The starting design was an antibody Fv set against a bacterial PTS sugar transporter subunit IIA.

Target sequence: MNLSEFMKEELIFLNVHVKDKEDLFKHIVDSMAEYRLIEEPASFLEELMQRENKASTFIGRGIALPHTRTLYVESPIIAFARLDNPISFSQNPQDAVRLVFLMGTPKSDPNTYLKILADLCAQLRDNDFRDQLMNVEERKQVLRMLAN

Starting Fv: VH: EVQLQESGPSLVKPSQTLSLTCSVTGDTDTYSNLSWIRKFPGNKLEYMGYISYNGDTNYHPSLKSRISITRDTSKNQYYLQLNSVTTEDTATYYCARRNLKYWGQGTSVTVSS VL: DIVLTQSPATLSVTPGDSVSLSCRASQSVEIGLHWYQQKSHESPRLLIKYAKKLESGIPSRFSGSGSGTDFTLSINSVETEDFGMYFCQQRLSSPTTFGGGTKLEIK

In silico complex, binder last:
């Protein structure tokens, strides 16, 4: 599927420096709120943190996929962050994360959530795709990479 | 400020196609769905369906065989087509945006021979 | 489909009275229940979102409560401008549905 349809260039962050996952989530959620892409930003952030704390979204290879099915988005929205400093998403400090895809999906459309997650995980298995994400210098290039 | 305006015929004959336009102004948000809702005589509201910001549609099951929602993003216009209308389709038709926060004024449509 | 049942169908009151309008869902909608007012010849106006969150610009005499299946819209000291139709709406589950409405009218 074309994942770039769920992404906005303003939610692509290529040089992120944050102290922990809560700091990262707040950074992204504040931007979503600035562009009016979500309702109730504080509640949305709380949902993300609760979901992440219940079971880490770290999937290995320096990648985390924080997400929530929520009342607070009309349609799926995906943000991408590349971290300058790795941070831990799990209780294992050796599980450092550099690439983050943060997603909000409508509770009213549960099937789209599963399709997005499955497609994103499939693309992230490709070593060349991950290397391109680590080296990309333009936000629009991230959109083009996810267009297919 | 977001403003919506419905337009189209006020009278349609049975078996014809009802075609309405929603013009949206003042909205720079590209991630909002556009919904169509109708109110029947007797004040009953029916959610007809939406077109998402990526062009996907979702229709009320009772209308699925007759309804089409489309858009022209260059004009910021959205279109409703309802085929094979009957007198039971007589209603006031609204478009709405941002989780039904912003509504148009509505356009009254009568289906009569 | 989730059916929303509003009661009473009609509520006749005098300005200054306090009233409660009920919306019952056929299955849980969590907090995904919203309230609208529609006066004659006007478009629906969003009053309460997410069961209890007052929309900007709505007078504080309006409040919402409930979660799951049972919801209430309350109007403390009804004013003459409050007469009209009130609808609940859920967006938790597709298709989106409305309640049948409660007419608030002058006694």
């Amino acid at each position: 599927m074309n994942l770039s349809e769920f992404m906005k260039e303003e939610l692509i962050f290529l040089n992120v420096h944050v102290k922990d996952k809560e700091d990262l989530f707040k950074h992204i959620v504040d931007s979503m709120a600035e562009y009016r892409l979500i309702e109730e930003p504080a509640s949305f952030l709380e949902e993300l943190m609760q979901r992440e704390n219940k079971a880490s979204t770290f999937i290995g290879r320096g990648i985390a996929l924080p997400h929530t099915r929520t009342l607070y988005v009309e349609s799926p929205i995906i943000a991408f962050a590349r971290l300058d400093n790795p941070i831990s998403f799990s209780q294992n400090p050796q599980d450092a994360v550099r690439l983050v895809f943060l997603m909000g999906t409508p509770k009213s459309d549960p099937n789209t959530y599963l399709k997005i997650l499955a497609d994103l995980c499939a693309q992230l298995r490709d070593n060349d795709f991950r290397d391109q994400l680590m080296n990309v210098e333009e936000r629009k290039q991230v959109l083009r990479m996810l267009a297919n | 400020e977001v403003q919506l305006q419905e337009s189209g015929p006020s009278l349609v004959k049975p078996s014809q196609t009802l075609s309405l336009t929603c013009s949206v102004t003042g909205d720079t948000d590209t991630y909002s769905n556009l919904s169509w809702i109708r109110k029947f005589p007797g004040n009953k509201l029916e959610y007809m369906g939406y077109i998402s910001y990526n062009g996907d549609t979702n229709y009320h099951p009772s209308l699925k065989s007759r309804i089409s929602i489309t858009r022209d993003t260059s004009k910021n216009q959205y279109y409703l087509q309802l085929n094979s209308v009957t007198t039971e389709d007589t209603a006031t038709y609204y478009c709405a945006r941002r989780n039904l926060k912003y509504w148009g004024q509505g356009t009254s449509v009568t289906v009569s021979s | 489909d989730i059916v929303l049942t509003q009661s009473p169908a009609t509520l006749s009151v005098t300005p200054g009275d306090s009233v409660s309008l009920s919306c019952r869902a056929s299955q849980s909608v969590e907090i995904g229940l919203h309230w609208y007012q529609q006066k004659s010849h006007e478009s629906p106006r969003l009053l309460i979102k997410y069961a209890k969150k007052l929309e900007s610009g709505i007078p504080s005499r309006f409040s919402g409560s409930g979660s799951g299946t049972d919801f209430t819209l309350s109007i403390n000291s009804v004013e003459t401008e409050d007469f009209g139709m009130y609808f609940c709406q859920q967006r938790l589950s597709s298709p989106t549905t409305f309640g049948g409405g409660t007419k608030l009218e002058i006694k």

The structures and binding effects described here were computed, and however plausible they look, none was measured. Binder residues carry HC (heavy chain) or LC (light chain) and are numbered sequentially along each chain. Residues without a chain label belong to the target.

The Fv sat mostly on target loops. HC Y31 lay against K8, L37 and I77, while HC S32, HC N33 and HC N99 hydrogen-bonded to E74. LC Y50 covered E40, L71 and Y72, with LC K49 and LC K53 forming salt bridges to E40. At the other end, LC E30 and LC L92 met K107. Each variant was compared with the parent, meaning the best design up to that point.

## Variant 1

Once HC N33→T + LC K49→R were in the sequence, predicted affinity was far lower. In the parent, HC N33 in CDR-H1 hydrogen-bonded to E74 and S75, and the framework residue LC K49 paired with E40. The variant could not be placed reliably on the target, so there were no new contacts to interpret, and neither substitution could be singled out. The parent was kept.

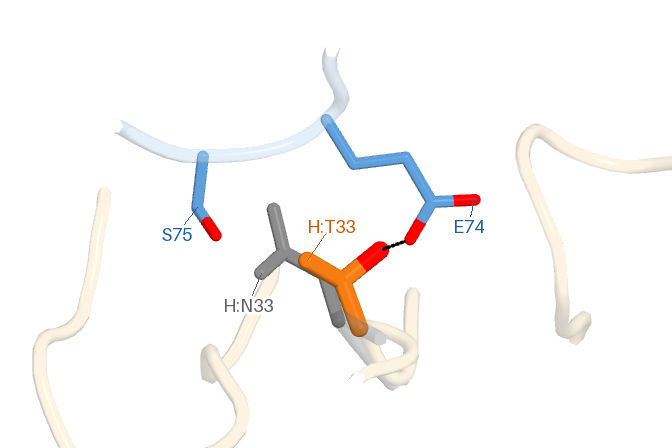
HC N33→T beside target E74 and S75, with the old side chain gray, the new one orange and target residues blue. Dashes in these pictures mark polar contacts in a single prediction; some don't hold up in repeat predictions, and the text doesn't count them.

## Variant 2

The binder was changed by HC Y31→I + LC Y50→F + LC L92→E, and what followed was a predicted impairment. HC I31 still touched K8, L37 and I77 but lacked the tyrosine's hydrogen bonds to the M7 and K8 backbone. LC F50 likewise kept its packing and lost the bonds to E39 and the L71 backbone.

LC E92 gained a salt bridge to K107 but gave up a backbone bond to S108. LC R91 picked up E39, while LC I31 left L71. The new charge pairs apparently did not cover the losses, and the set was dropped.

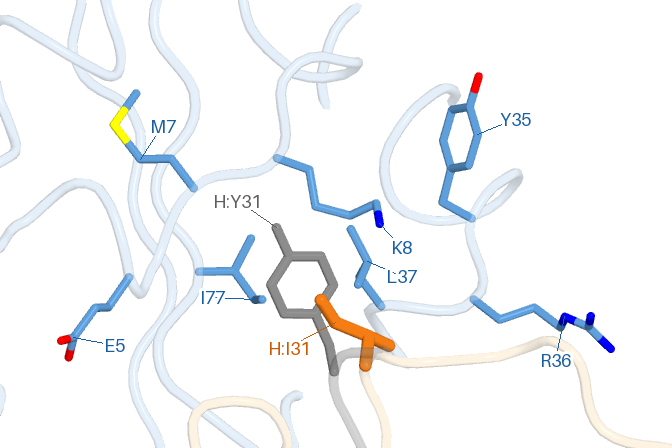
HC Y31→I among target M7, K8, L37 and I77.

## Variant 3

With HC N99→M swapped in, the Fv ended up a stronger predicted binder. The CDR-H3 asparagine had contacted only E74. Methionine preserved the backbone hydrogen bond there and also packed against E39, Y72 and V73. A long, flexible, nonpolar side chain probably suited this spot because it could lie along both hydrophobic residues and the carbon stems of the glutamates. This became the parent.

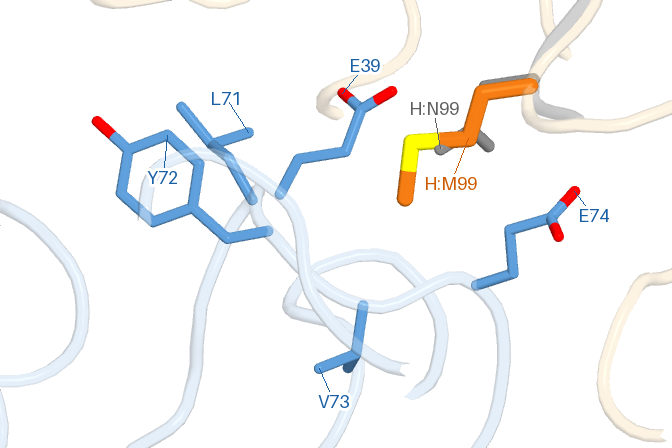
HC N99→M beside target E39, Y72, V73 and E74.

## Variant 4

With HC T28→V + HC Y53→F + HC N54→S in place, computed affinity was essentially unchanged. HC T28 had only grazed R36, and valine found no lasting contact. In CDR-H2, HC F53 lost the tyrosine's hydrogen bond to the P76 backbone and sat only loosely near S75, while HC S54 packed on E5 as asparagine had. The P76 bond therefore looked dispensable, although offsetting effects were possible. The parent stayed.

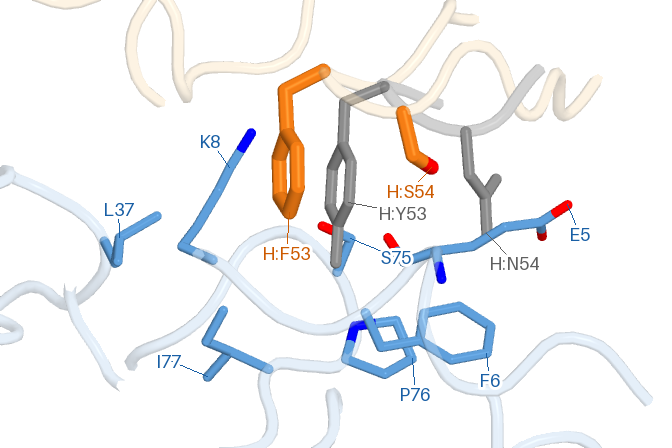
HC Y53→F + HC N54→S near target E5, S75 and P76.

## Variant 5

The substitutions HC N33→S + LC L92→F impaired predicted binding. The shorter HC S33 retained a backbone bond to E74 but lost the packing there and the bond to S75. LC F92 in CDR-L3 touched L71 and K107, just as leucine had.

Nearby, HC Y31 lost its hydrogen bonds and its contact with I77, and HC D56 came close to the like-charged E5. The contacts pointed toward the heavy chain as the problem, without proving it. Neither change was kept.

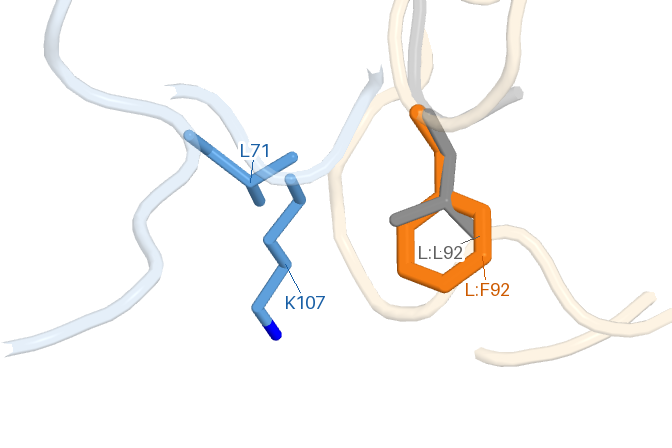
LC L92→F next to target L71 and K107.

## Variant 6

Swapping in HC Y53→H + LC L92→Y gave a stronger binder in the model. HC H53 traded the contacts with S75 and P76 for a hydrogen bond to the E5 backbone, and HC N54 gained its own bond to E5. LC Y92 took over the packing on L71 and K107.

The smaller polar ring may have let CDR-H2 settle against E5, but the two substitutions were not tested separately. The gain came even though HC Y31 again lost its bonds to M7 and K8 and its contact with I77. Both were carried forward.

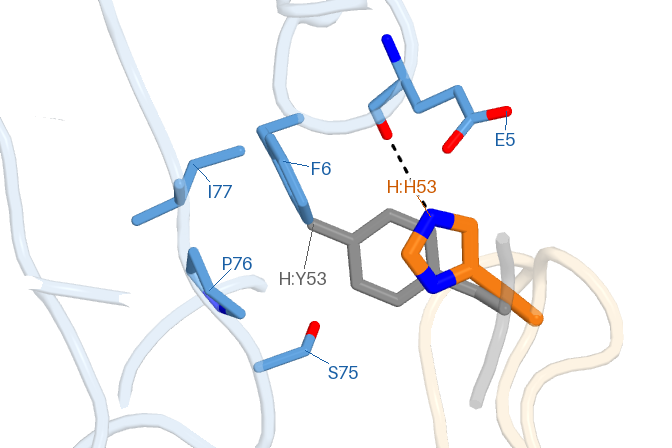
HC Y53→H near target E5, S75 and P76.

## Variant 7

Once HC D29→N + HC Y31→F + LC S94→N were introduced, predicted affinity was higher. HC D29 had hardly reached R36, whereas asparagine hydrogen-bonded to its backbone. HC Y31 had been packing only on K8 and L37, and phenylalanine extended this to F6, M7 and I77. Without a hydroxyl to satisfy, the ring could plausibly nestle further into this largely hydrophobic patch.

LC N94 remained marginal at S108. LC K49 added a salt bridge to E39 as LC Y50 lost its bond to that residue. All three substitutions entered the parent, with the credit undivided.

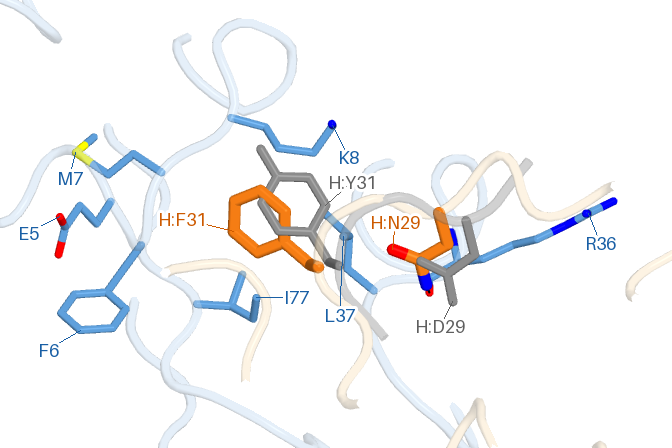
HC Y31→F + HC D29→N around target F6, M7, K8, R36, L37 and I77.

## Variant 8

The binder was changed by LC K53→N, with no net effect on predicted binding. In this parent the CDR-L2 lysine merely packed on E40, without its original salt bridge, and asparagine only brushed that residue. The charge was probably expendable because LC K49 already paired with E40. The parent retained lysine.

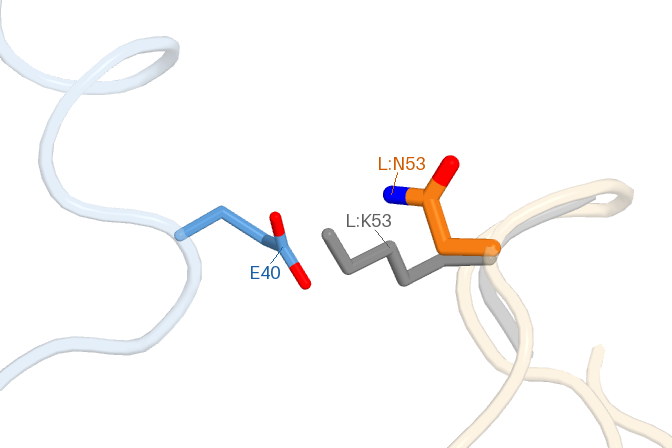
LC K53→N beside target E40.

## Variant 9

With HC F31→Y + LC G32→A + LC N94→S swapped in, the Fv ended up a much weaker predicted binder. The restored HC Y31 touched only K8 and L37, giving up F6, M7 and I77. LC S94 was as peripheral as asparagine had been.

In CDR-L1, LC A32 put a methyl group against L71, which glycine had scarcely touched, and LC Y50 lost its packing on that leucine. Both poorer aromatic burial and crowding at L71 could have contributed. The variant was discarded.

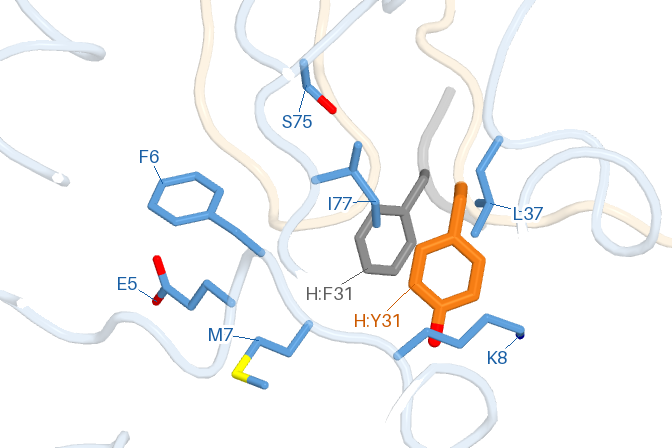
HC F31→Y among target F6, M7, K8, L37 and I77.

## Variant 10

Once HC M99→E was in the sequence, modelled affinity was lower. Glutamate kept the backbone bond and packing at E74 but lost methionine's contacts with E39, Y72 and V73. It also placed a negative charge next to E74. Lost packing and repulsion were the likely costs, and methionine stayed.

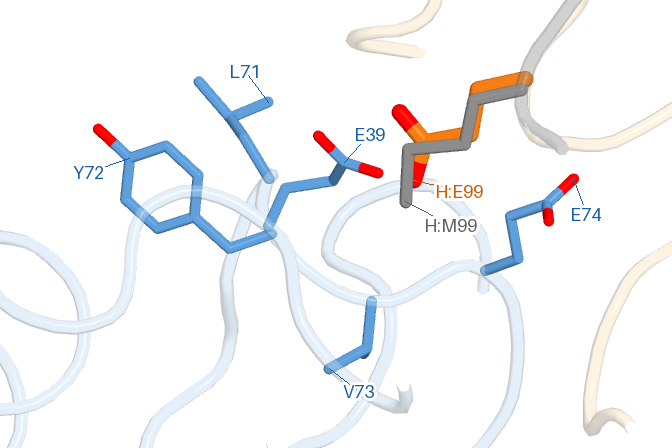
HC M99→E beside target E39, Y72, V73 and E74.

## Variant 11

The change LC K53→Y led to a predicted impairment. Tyrosine packed on E40 just as lysine had, so the contacts did not explain the drop. Since neutral asparagine had been tolerated, the ring's bulk was a likelier cause than the missing charge. It was not kept.

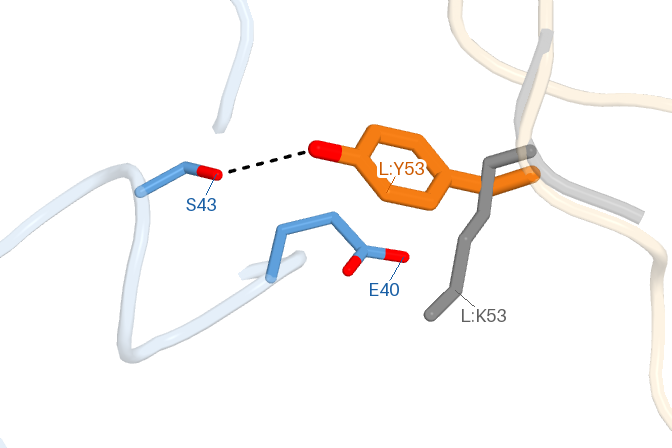
LC K53→Y near target E40 and S43.

## Variant 12

Swapping in LC G32→W left a far weaker binder by prediction. Tryptophan made contacts with L71 and Y72 that glycine could not. However, LC Y50 lost its bond to the L71 backbone and LC Y92 came off K107. This single substitution suggested that the space at glycine was needed for the neighboring residues to seat against the target. The parent was unchanged.

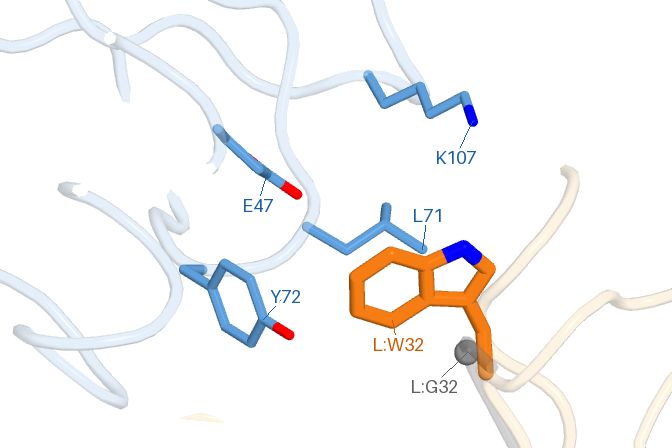
LC G32→W near target L71, Y72 and K107.

## Variant 13

With HC N29→H + HC M99→R + LC N94→L in place, predicted affinity was lower. HC H29 lost the bond to the R36 backbone and made no stable replacement. HC R99 looked well connected, adding a salt bridge to E39 and a bond to the Y72 backbone, though it no longer packed on Y72. LC L94 gained packing on S108, and LC Y50 regained its bond to E39.

Stripping water from arginine may have cost more than its new bonds returned, but the loss at HC 29 was an equally possible cause. The set was dropped.

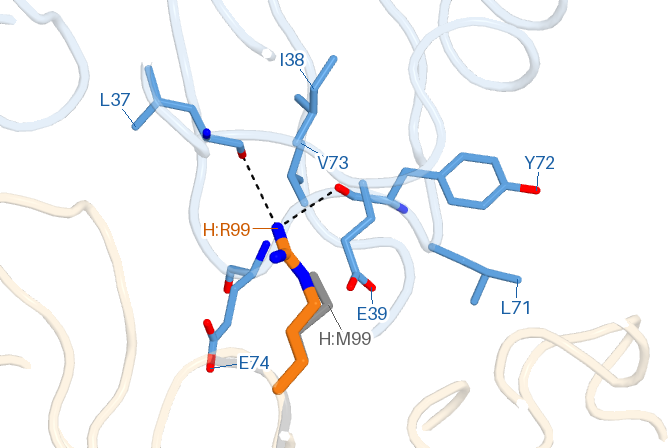
HC M99→R beside target E39, Y72, V73 and E74.

## Variant 14

The binder was changed by LC Y50→F alone, and no net effect on binding was predicted. Phenylalanine lost the hydrogen bond to the L71 backbone but preserved the packing on E39, E40, L71 and Y72. In this parent, the ring seemed to matter more than its hydroxyl. Tyrosine was retained.

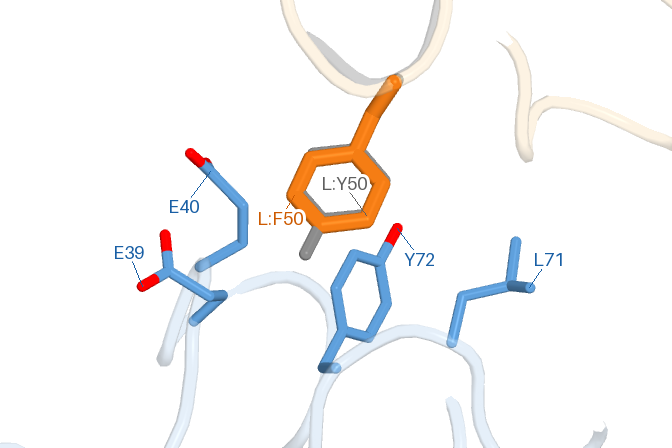
LC Y50→F against target E39, E40, L71 and Y72.

## Variant 15

With LC G32→S + LC Y50→R swapped in, the Fv ended up a much weaker binder in the calculation. LC S32 pressed on L71, where glycine had left room. LC R50 formed salt bridges with E39 and E40 and still touched Y72, but lost L71.

Meanwhile, LC K49 and LC K53 lost their hold on E40 and HC M99 left E39, with HC N54 gaining a contact to F6. Arginine appeared to compete for acids that were already engaged, and every side chain tried at LC 32 had now accompanied a large drop. Neither substitution was kept.

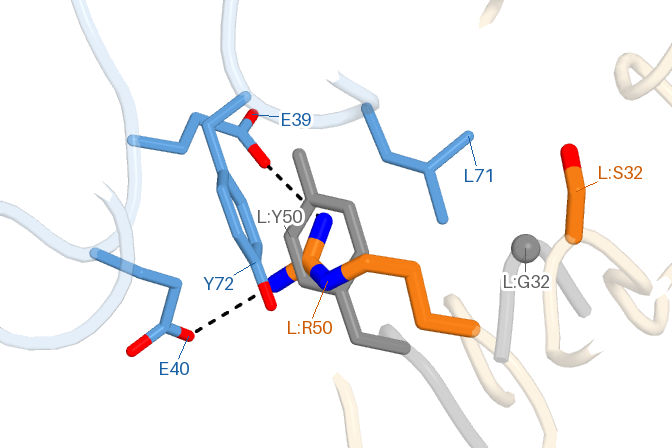
LC Y50→R + LC G32→S near target E39, E40, L71 and Y72.

## Variant 16

Once HC R98→T + LC K53→N + LC Y92→H were in the sequence, expected affinity was about the same. HC T98 removed a positive charge from beside R36 and only skimmed E74. LC N53 hydrogen-bonded to E40, and LC H92 packed on both L71 and K107, where the parent's tyrosine now touched only K107. HC F31 and LC E30 added packing on E5 and K107, respectively. These tidier contacts brought no clear advantage, so the parent stayed.

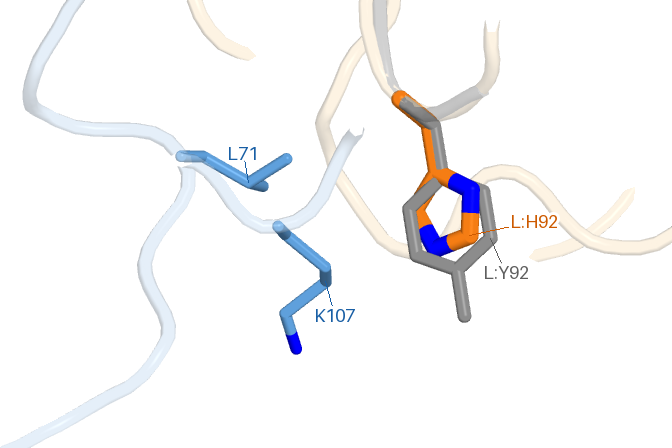
LC Y92→H next to target L71 and K107.

## Variant 17

The combination HC S32→Y + LC Y50→R + LC Y92→A impaired predicted binding. HC Y32 lost serine's hydrogen bond to E74, and LC A92 was too short to pack on K107. LC R50 again bridged E39 and E40 while losing L71, and LC K49 again lost its salt bridge to E40.

New contacts from LC E30 to K107 and from LC N94 to S108 evidently did not compensate. Each substitution removed an interaction, so the blame could not be divided, and none was kept.

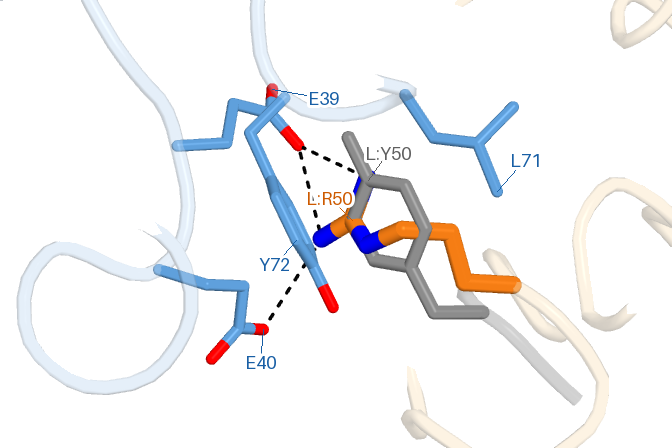
LC Y50→R beside target E39, E40, L71 and Y72.

## What the predictions favored

The best design overall was variant 7, which carried HC D29→N + HC Y31→F + HC Y53→H + HC N99→M + LC L92→Y + LC S94→N. It was predicted to bind far better than the start, with a confidently modelled interface.

Final Fv: VH: EVQLQESGPSLVKPSQTLSLTCSVTGDTNTFSNLSWIRKFPGNKLEYMGYISHNGDTNYHPSLKSRISITRDTSKNQYYLQLNSVTTEDTATYYCARRMLKYWGQGTSVTVSS VL: DIVLTQSPATLSVTPGDSVSLSCRASQSVEIGLHWYQQKSHESPRLLIKYAKKLESGIPSRFSGSGSGTDFTLSINSVETEDFGMYFCQQRYSNPTTFGGGTKLEIK

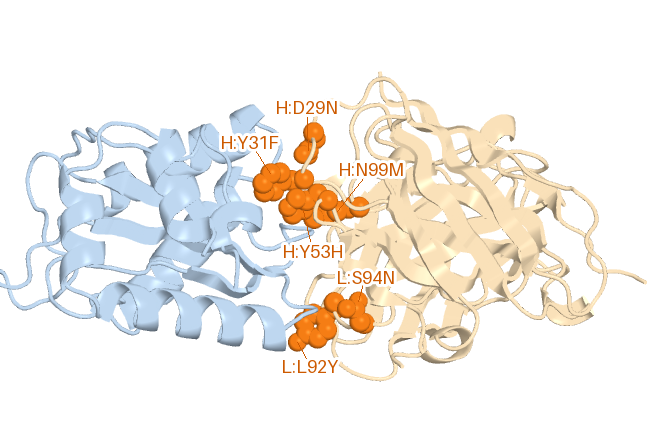
The whole final complex, with the target pale blue, the binder pale orange and side chains that differ from the start as orange spheres.

The predictions favored three packing anchors. HC 99 did best with flexible, nonpolar methionine across E39, Y72, V73 and E74, the only gain traced to a single substitution. LC 50 suited an aromatic ring, tyrosine or phenylalanine, over E40, L71 and Y72. HC 31 appeared to prefer phenylalanine in the patch formed by F6, M7, K8, L37 and I77, though it was always changed alongside other positions.

Around these, the favored design used compact polar residues: HC N29 at the R36 backbone, HC S32 and HC N33 at E74, and HC H53 and HC N54 at E5. LC K49 paired with E39 and E40, while LC E30 and LC Y92 held K107. Histidine also appeared workable at LC 92, as did asparagine at LC 53.

The predictions argued against replacing glycine at LC 32, putting an acid at HC 99 or placing tyrosine at LC 53. Variants with arginine at HC 99 or LC 50 also fared worse despite their new salt bridges. Even on this acidic surface, close packing with room left for L71 was favored over added charge.